# Designing a nanobody against a Hallerella DUF1653 protein

The starting design was a 126-residue nanobody that sat against its target, a DUF1653 domain-containing protein from Hallerella, mainly through CDR2 and CDR3. No experimental measurements were used, so all structures and binding effects here are computational predictions.

Target: MENNRSVQLHRIYRHFKGKYYATLALIVNAENDEPMELYKALYGEGKLYVRTVNNFLTEVDKIKYPTAKQFYRFEVVEDFEK

Starting nanobody: QVQLQESGGGLVQAGGSLRLSCAASERISNLYAMGWFRQGPGKEREFAAAIDLFLPRTYYADSVKGRFTISRDNDKNTVYLQMNSLKPDDTAVYYCAATKKYWLNPGYLVPNYDYWGQGTQVTVSS

The two are predicted to dock like this:
Amino acid sequence: MENNRSVQLHRIYRHFKGKYYATLALIVNAENDEPMELYKALYGEGKLYVRTVNNFLTEVDKIKYPTAKQFYRFEVVEDFEK
Amino acid sequence: QVQLQESGGGLVQAGGSLRLSCAASERISNLYAMGWFRQGPGKEREFAAAIDLFLPRTYYADSVKGRFTISRDNDKNTVYLQMNSLKPDDTAVYYCAATKKYWLNPGYLVPNYDYWGQGTQVTVSS
């Protein structure tokens, strides 16, 4: 099993709390040169968010969310067609 | 579909230098990493060098560190591998690889790369 994960752009991701997002771009935080993922909510007003790539790819905290069914906080949706 | 074409291979004496080129069919600014892997006679394909095309980072196998330098020319959609102080053990087919996925650690893993060239032979004599 590989622990190395990637961000795929222009894909739909499911957040473990059940909401869906579209990945739009990789950007650089000018203050520290860290790669950030820019993504858009597919609900409500379509708000834009950023997180570090590392944070975007992290696992669900199973201590805080012991009943979560998803292993990763964001997982790419393979069969979603819109 | 990214197509990759290697060039610059050939026969060289030990201690010599070669520069490999890998031309991409689209702008390398649309790729997140490119790398060089090599396969010697009877061996598995192994990592040699990689460049993160989004951030200014390079990665090298221990066996080539200090002797090989990977670089890019965005205008020519090309990545280069400058190979100095060549040894007979460097004899291999050298493959260029690329990915459109952003990997936290793209470097050395063959499965991280989606596009591959056909390879160029490097032979180091004596």

Numbering runs sequentially along each chain, without an antibody scheme. In CDR3, Lys101 through Leu104 lay along the target's N-terminal loop and reached the helix carrying Val53 and Asn54. Phe54 and Leu55 of CDR2 covered the target's strand residues Leu26 to Val28 and Pro35, while Tyr32 of CDR1 touched its Leu9 and Leu26.

1. The first candidate carried Y102A. The binder's Tyr102 made a backbone hydrogen bond with target Val7 and rested against Leu26, Pro35 and Val53. The variant was predicted to engage the target less strongly than the starting design, and it had no reliable pose. Alanine keeps the backbone groups, so the likely loss was the ring bridging those hydrophobic residues.

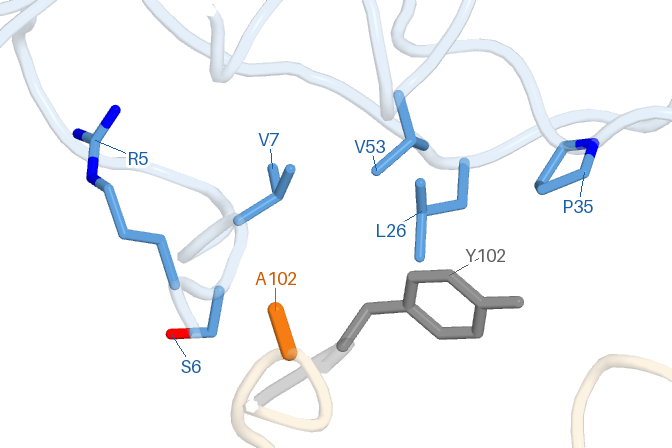
Y102A in superposed models near target Val7, Leu26, Pro35 and Val53, with the old side chain gray, the new one orange and target residues blue. Here and below, any dashes link polar atoms that lie close in one sampled model; the text goes by what most predictions agree on, which may be fewer bonds.

2. Y102I was paired with L104D, changing that same tyrosine and the leucine that lay against target Val53, Asn54 and Leu57. Predicted binding fell, and the placement became uncertain. Isoleucine lacks the ring's reach, and aspartate brings charge to a largely nonpolar patch, so either could have been responsible.

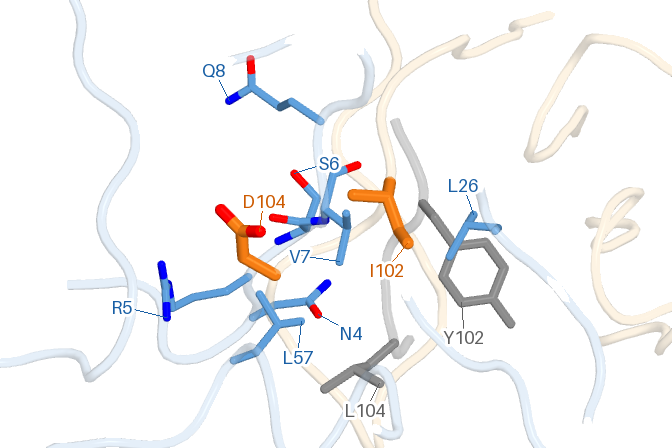
Y102I and L104D in superposed models, with target Asn4 to Gln8, Leu26 and Leu57.

3. Y108G and L109G removed two CDR3 side chains. Tyr108 had no stable contact, and Leu109 only grazed target Asn4. The complex was predicted to form more readily, making this the best design so far. Neither glycine held a contact, so the interface does not explain the gain, though the loop may have settled more easily without the bulk.

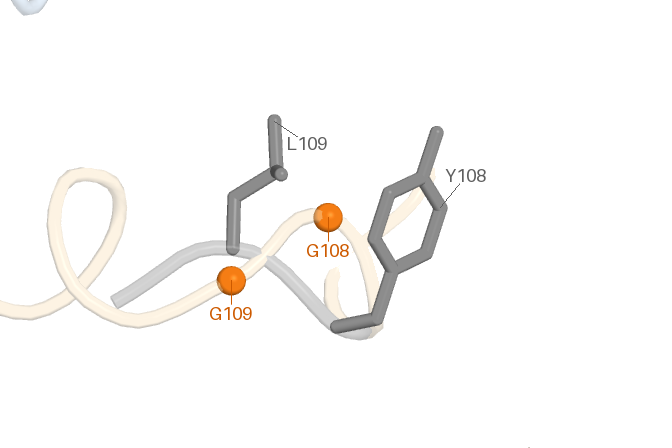
Y108G and L109G in superposed models, with no target residue near enough to draw.

4. On that background, Y102V and L104N replaced the tyrosine spanning target Leu26, Pro35 and Val53 and the leucine beside the helix. The variant was predicted to engage far less strongly than the best design so far. No dependable pose emerged. Both mutations reduce nonpolar surface, a plausible cause, although their shares cannot be separated.

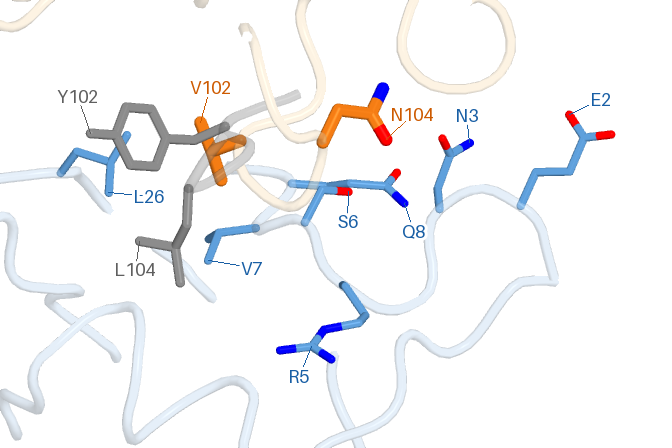
Y102V and L104N in superposed models, with the target's N-terminal loop and Leu26.

5. L104Y alone changed the residue facing target Val53, Asn54 and Leu57. Computed binding dropped sharply, and the nanobody could not be placed with confidence. The space beside the helix probably suits a compact aliphatic side chain better than a long, rigid ring with a hydroxyl.

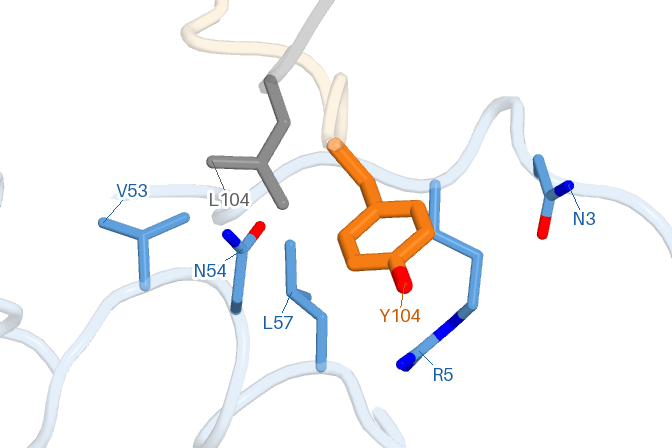
L104Y beside target Val53, Asn54 and Leu57.

6. W103Y altered the tryptophan lying along target Arg5 and Ser6. The complex was expected to form more readily, and the mutation was kept. Tyr103 touched the same residues. A smaller, more polar ring may fit this hydrophilic loop better while still offering a flat face.

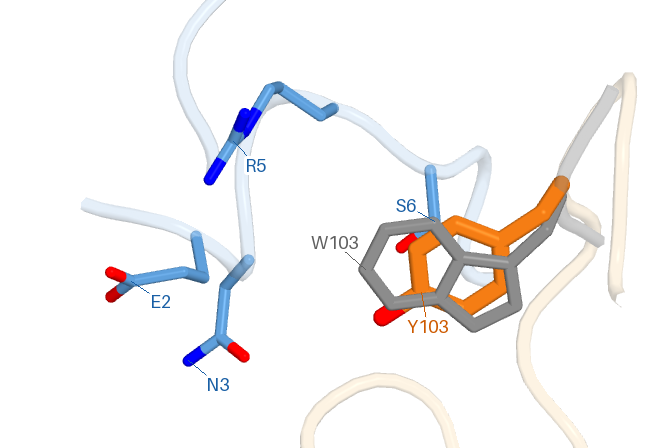
W103Y beside target Glu2, Asn3, Arg5 and Ser6.

7. L55S changed the CDR2 leucine, which now contacted target Val28 and Pro35. This candidate was predicted to engage far less strongly than the best design so far and had no settled pose. Serine is presumably too short and polar to cover that hydrophobic pair.

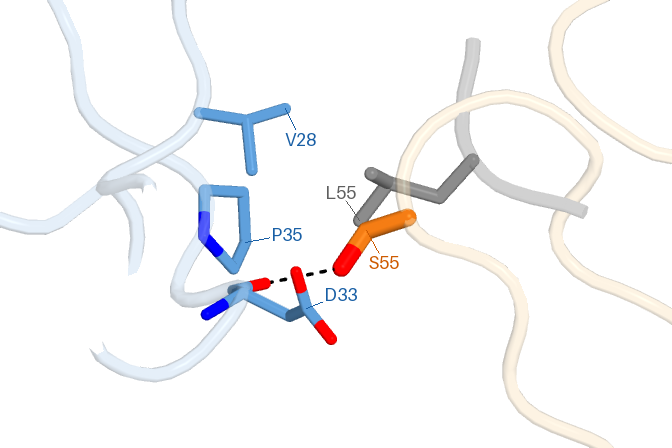
L55S near target Val28, Asp33 and Pro35.

8. K101R came with Y103V. The binder's Lys101 hydrogen-bonded to target Asn3 and leaned on Gln8, while Tyr103 covered Arg5 and Ser6. Predicted binding was reduced. Arg101 hydrogen-bonded to Ser6 instead and packed against Ser6 and Gln8, but Val103 reached only Ser6. Losing the ring's contact with Arg5 may have mattered, although neither mutation was tested alone.

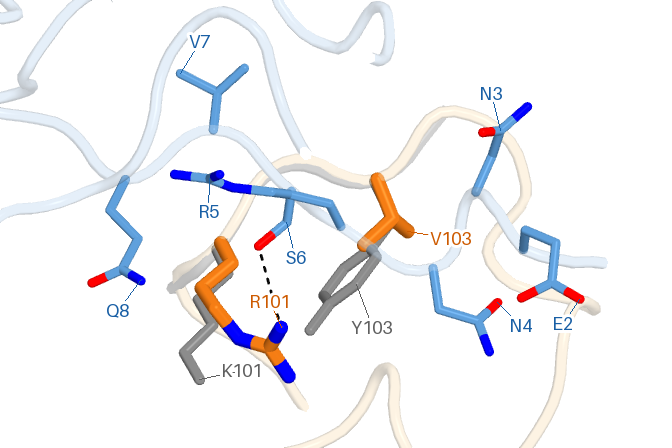
K101R and Y103V along target Glu2 to Gln8.

9. N112K replaced a CDR3 asparagine with no lasting target contact. The models had the complex forming more readily, and this became the best design so far. Lys112 packed against target Asn4, suggesting that its extra length let it reach the N-terminal loop. Target Glu2 was nearby, but no salt bridge was seen.

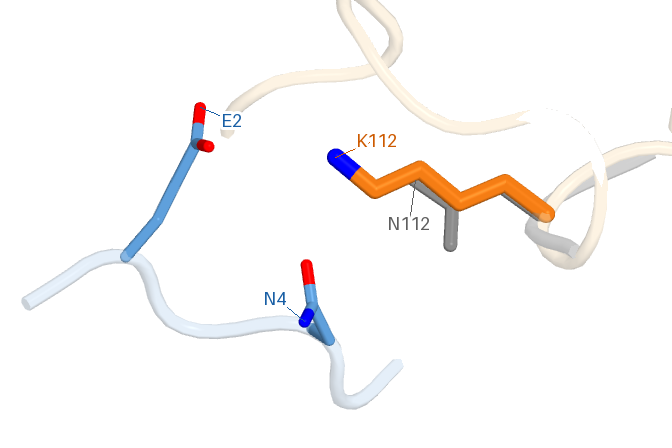
N112K near target Glu2 and Asn4.

10. Y32L was combined with P111D. The binder's Tyr32 touched target Leu9 and Leu26, whereas Pro111 made no regular contact. The variant was predicted to engage more strongly, and both mutations were carried forward. Leu32 kept only Leu26, Asp111 brushed Asn4, and the binder's Lys101 gained packing against Ser6. A small repositioning along the loop could explain the gain, but neither mutation can be credited alone.

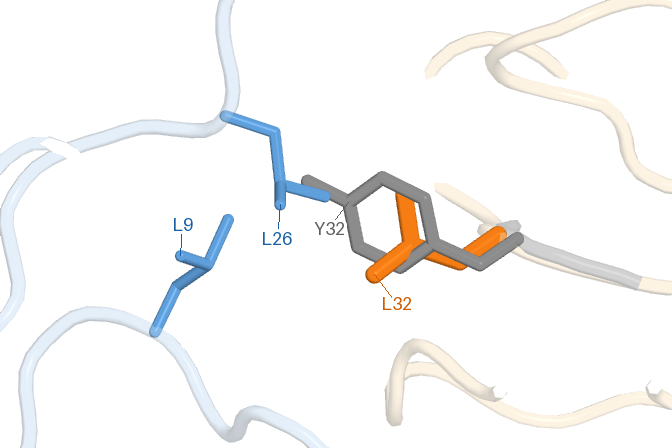
Y32L beside target Leu9 and Leu26.

11. L31F changed a CDR1 residue with no persistent target contact. Predicted binding was essentially unchanged, and Leu31 stayed. The phenylalanine also found no partner, so its larger surface apparently went unused.

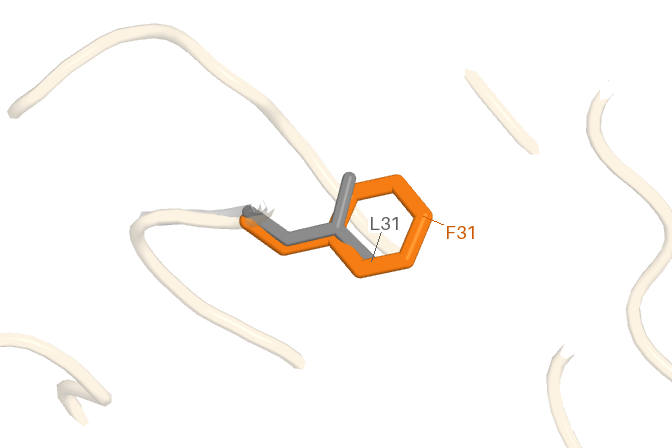
L31F, with no target residue close enough to show.

12. R57K replaced a CDR2 arginine that just reached target Asp33. The complex was expected to form about as readily, and the mutation was not adopted. Lys57 made no stable contact, and the binder's Lys101 lost its packing on Ser6. Both interactions were probably marginal.

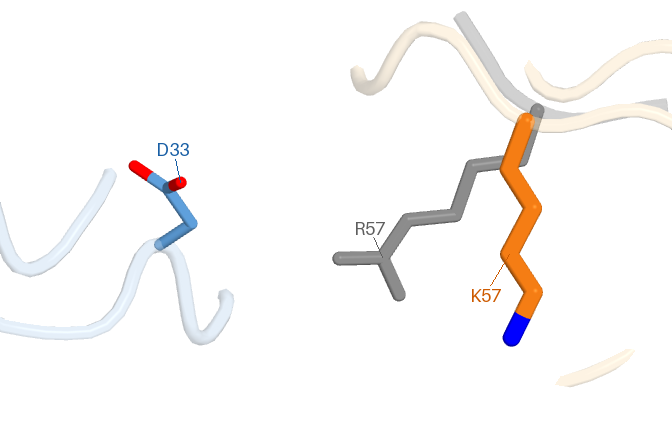
R57K near target Asp33.

13. F54L altered the CDR2 ring spread across target Leu26, Ile27, Val28 and Pro35. The variant was predicted to engage about as strongly as the best design so far, which kept Phe54. Leu54 held only Leu26 and Val28, and Lys101 again left target Ser6. Hydrophobic cover of the strand seemed to suffice without an aromatic ring.

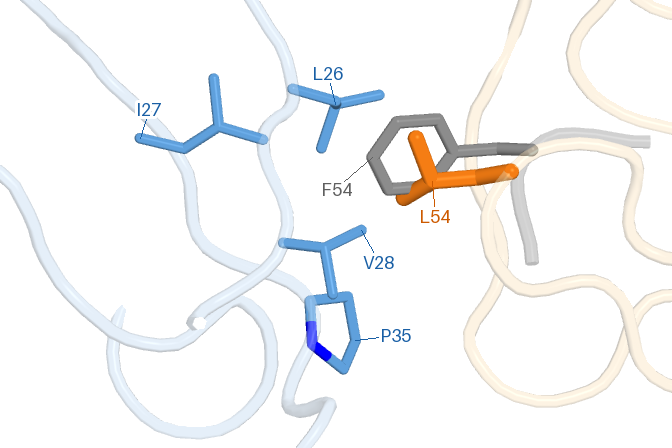
F54L against target Leu26, Ile27, Val28 and Pro35.

14. I28L changed a CDR1 isoleucine lying outside the interface. Computed binding stayed about level, and Ile28 was retained. Leucine made no lasting contact either, so the target probably could not distinguish the isomers.

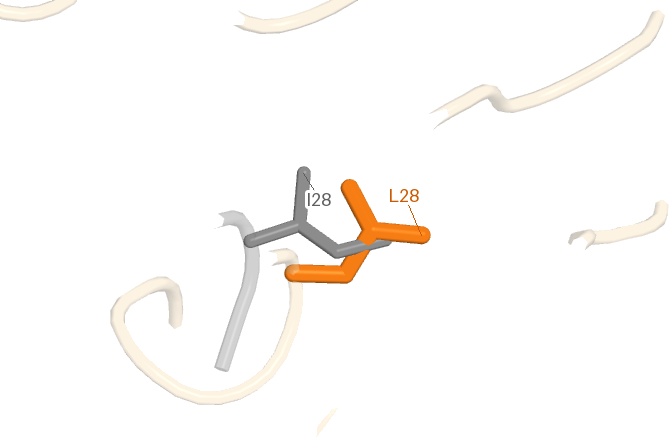
I28L, with no target residue within drawing range.

15. I28L and R57K were then combined, changing the noncontacting isoleucine and the arginine skimming target Asp33. The complex was predicted to form about as readily, and neither was kept. The new residues made no stable contacts, and Lys101 lost target Ser6, much as with R57K alone.

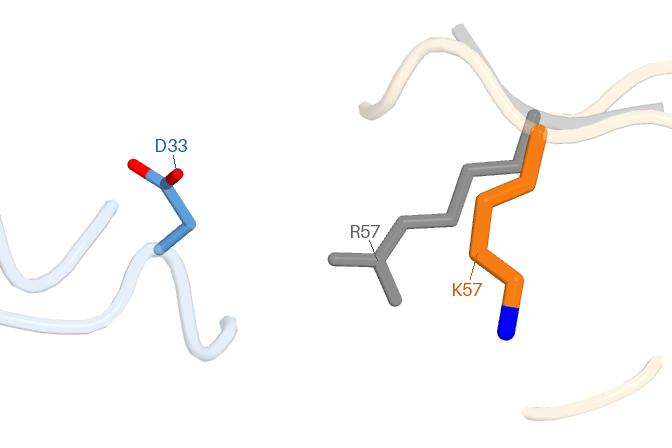
The R57K mutation of this pair, near target Asp33.

16. Y103L replaced the ring that now lay along target Asn4, Arg5 and Ser6. The variant was predicted to engage far less strongly than the best design so far. Leu103 only grazed Arg5 and Ser6, and the binder's Leu104 regaining contact with target Leu57 did not compensate. A branched aliphatic group probably cannot lie along this polar loop as a flat ring does.

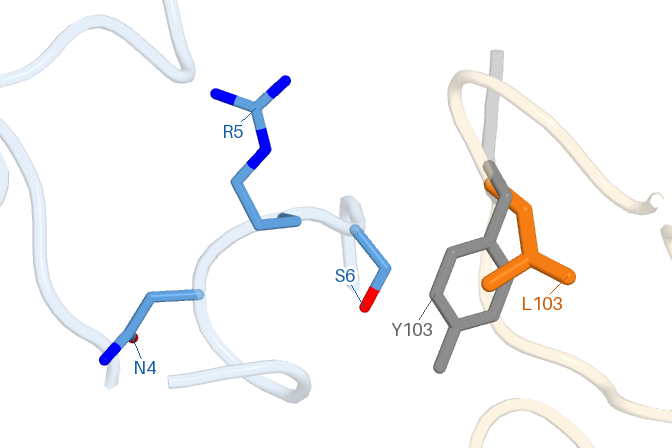
Y103L beside target Asn4, Arg5 and Ser6.

17. Y102S changed the tyrosine that bonded to target Val7 through its backbone and contacted Leu26, Pro35 and Val53. Predicted binding fell steeply, leaving no trustworthy pose. As with alanine, the likely problem was an unfilled hydrophobic site, which a hydroxyl without the ring could not remedy.

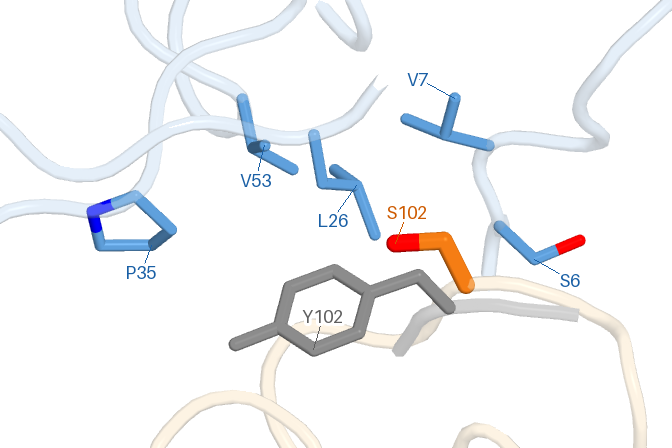
Y102S in superposed models, with target Ser6, Val7, Leu26, Pro35 and Val53.

18. R57H replaced the arginine at the edge of target Asp33. The complex was expected to form about as readily, so Arg57 remained. His57 held no contact, and Lys101 lost target Ser6. As with lysine, this suggested that the approach to Asp33 contributed little.

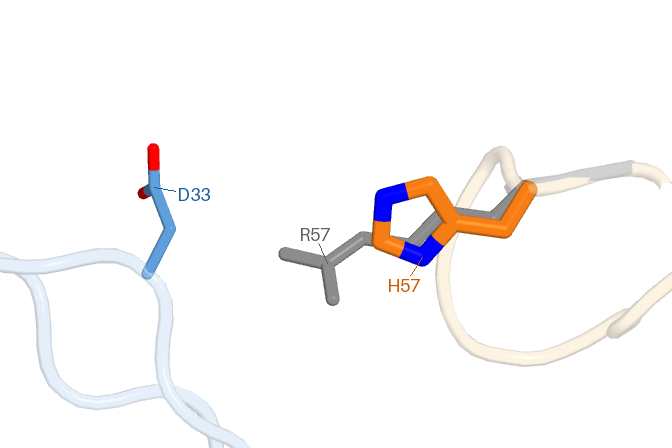
R57H near target Asp33.

19. K101L changed the lysine resting on target Ser6 and Gln8. The variant was predicted to engage less strongly than the best design so far and was set aside. Leu101 touched only Gln8. Since other candidates lost Ser6 without penalty, the likelier cause was placing a short, nonpolar side chain against a polar loop.

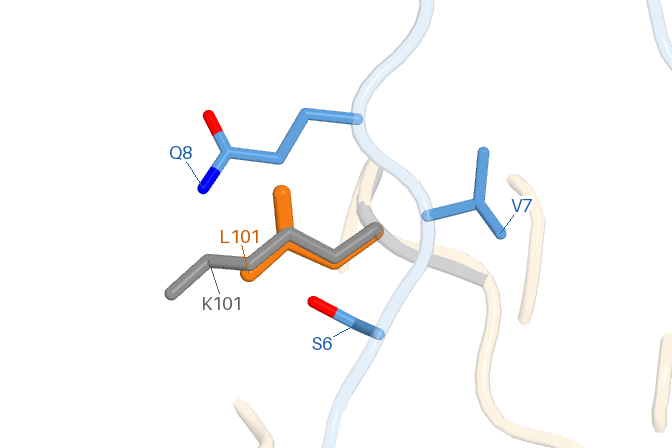
K101L beside target Ser6, Val7 and Gln8.

The best design overall was candidate 10, carrying Y32L, W103Y, Y108G, L109G, P111D and N112K. It was predicted to bind far better than the start, with a confidently modelled interface that also placed the binder's Asn105 against target Glu2.

Final nanobody: QVQLQESGGGLVQAGGSLRLSCAASERISNLLAMGWFRQGPGKEREFAAAIDLFLPRTYYADSVKGRFTISRDNDKNTVYLQMNSLKPDDTAVYYCAATKKYYLNPGGGVDKYDYWGQGTQVTVSS

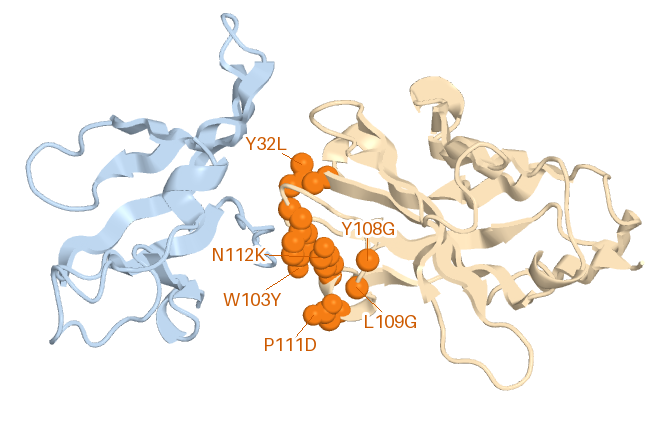
The final complex, with the target pale blue, the binder pale orange and side chains differing from the start as orange spheres.

For this target, the predictions favor a binder that covers the hydrophobic patch while following the polar N-terminal loop. Tyr102 does both, pairing its backbone with target Val7 and setting its ring against Leu26, Pro35 and Val53. Around it, the models prefer leucine at binder position 104 against the helix, leucine at 55 over Pro35, and either phenylalanine or leucine at 54 on the strand. Along the loop, they favor an aromatic ring at 103, tyrosine more than tryptophan, and lysines at 101 and 112. The glycines at 108 and 109 are supported only as a pair, as is Leu32 with Asp111, while binder positions 28, 31 and 57 tolerated the substitutions tried. The changes the predictions argue against are shrinking Tyr102, putting serine at 55 or tyrosine at 104, and placing leucine at 101 or 103.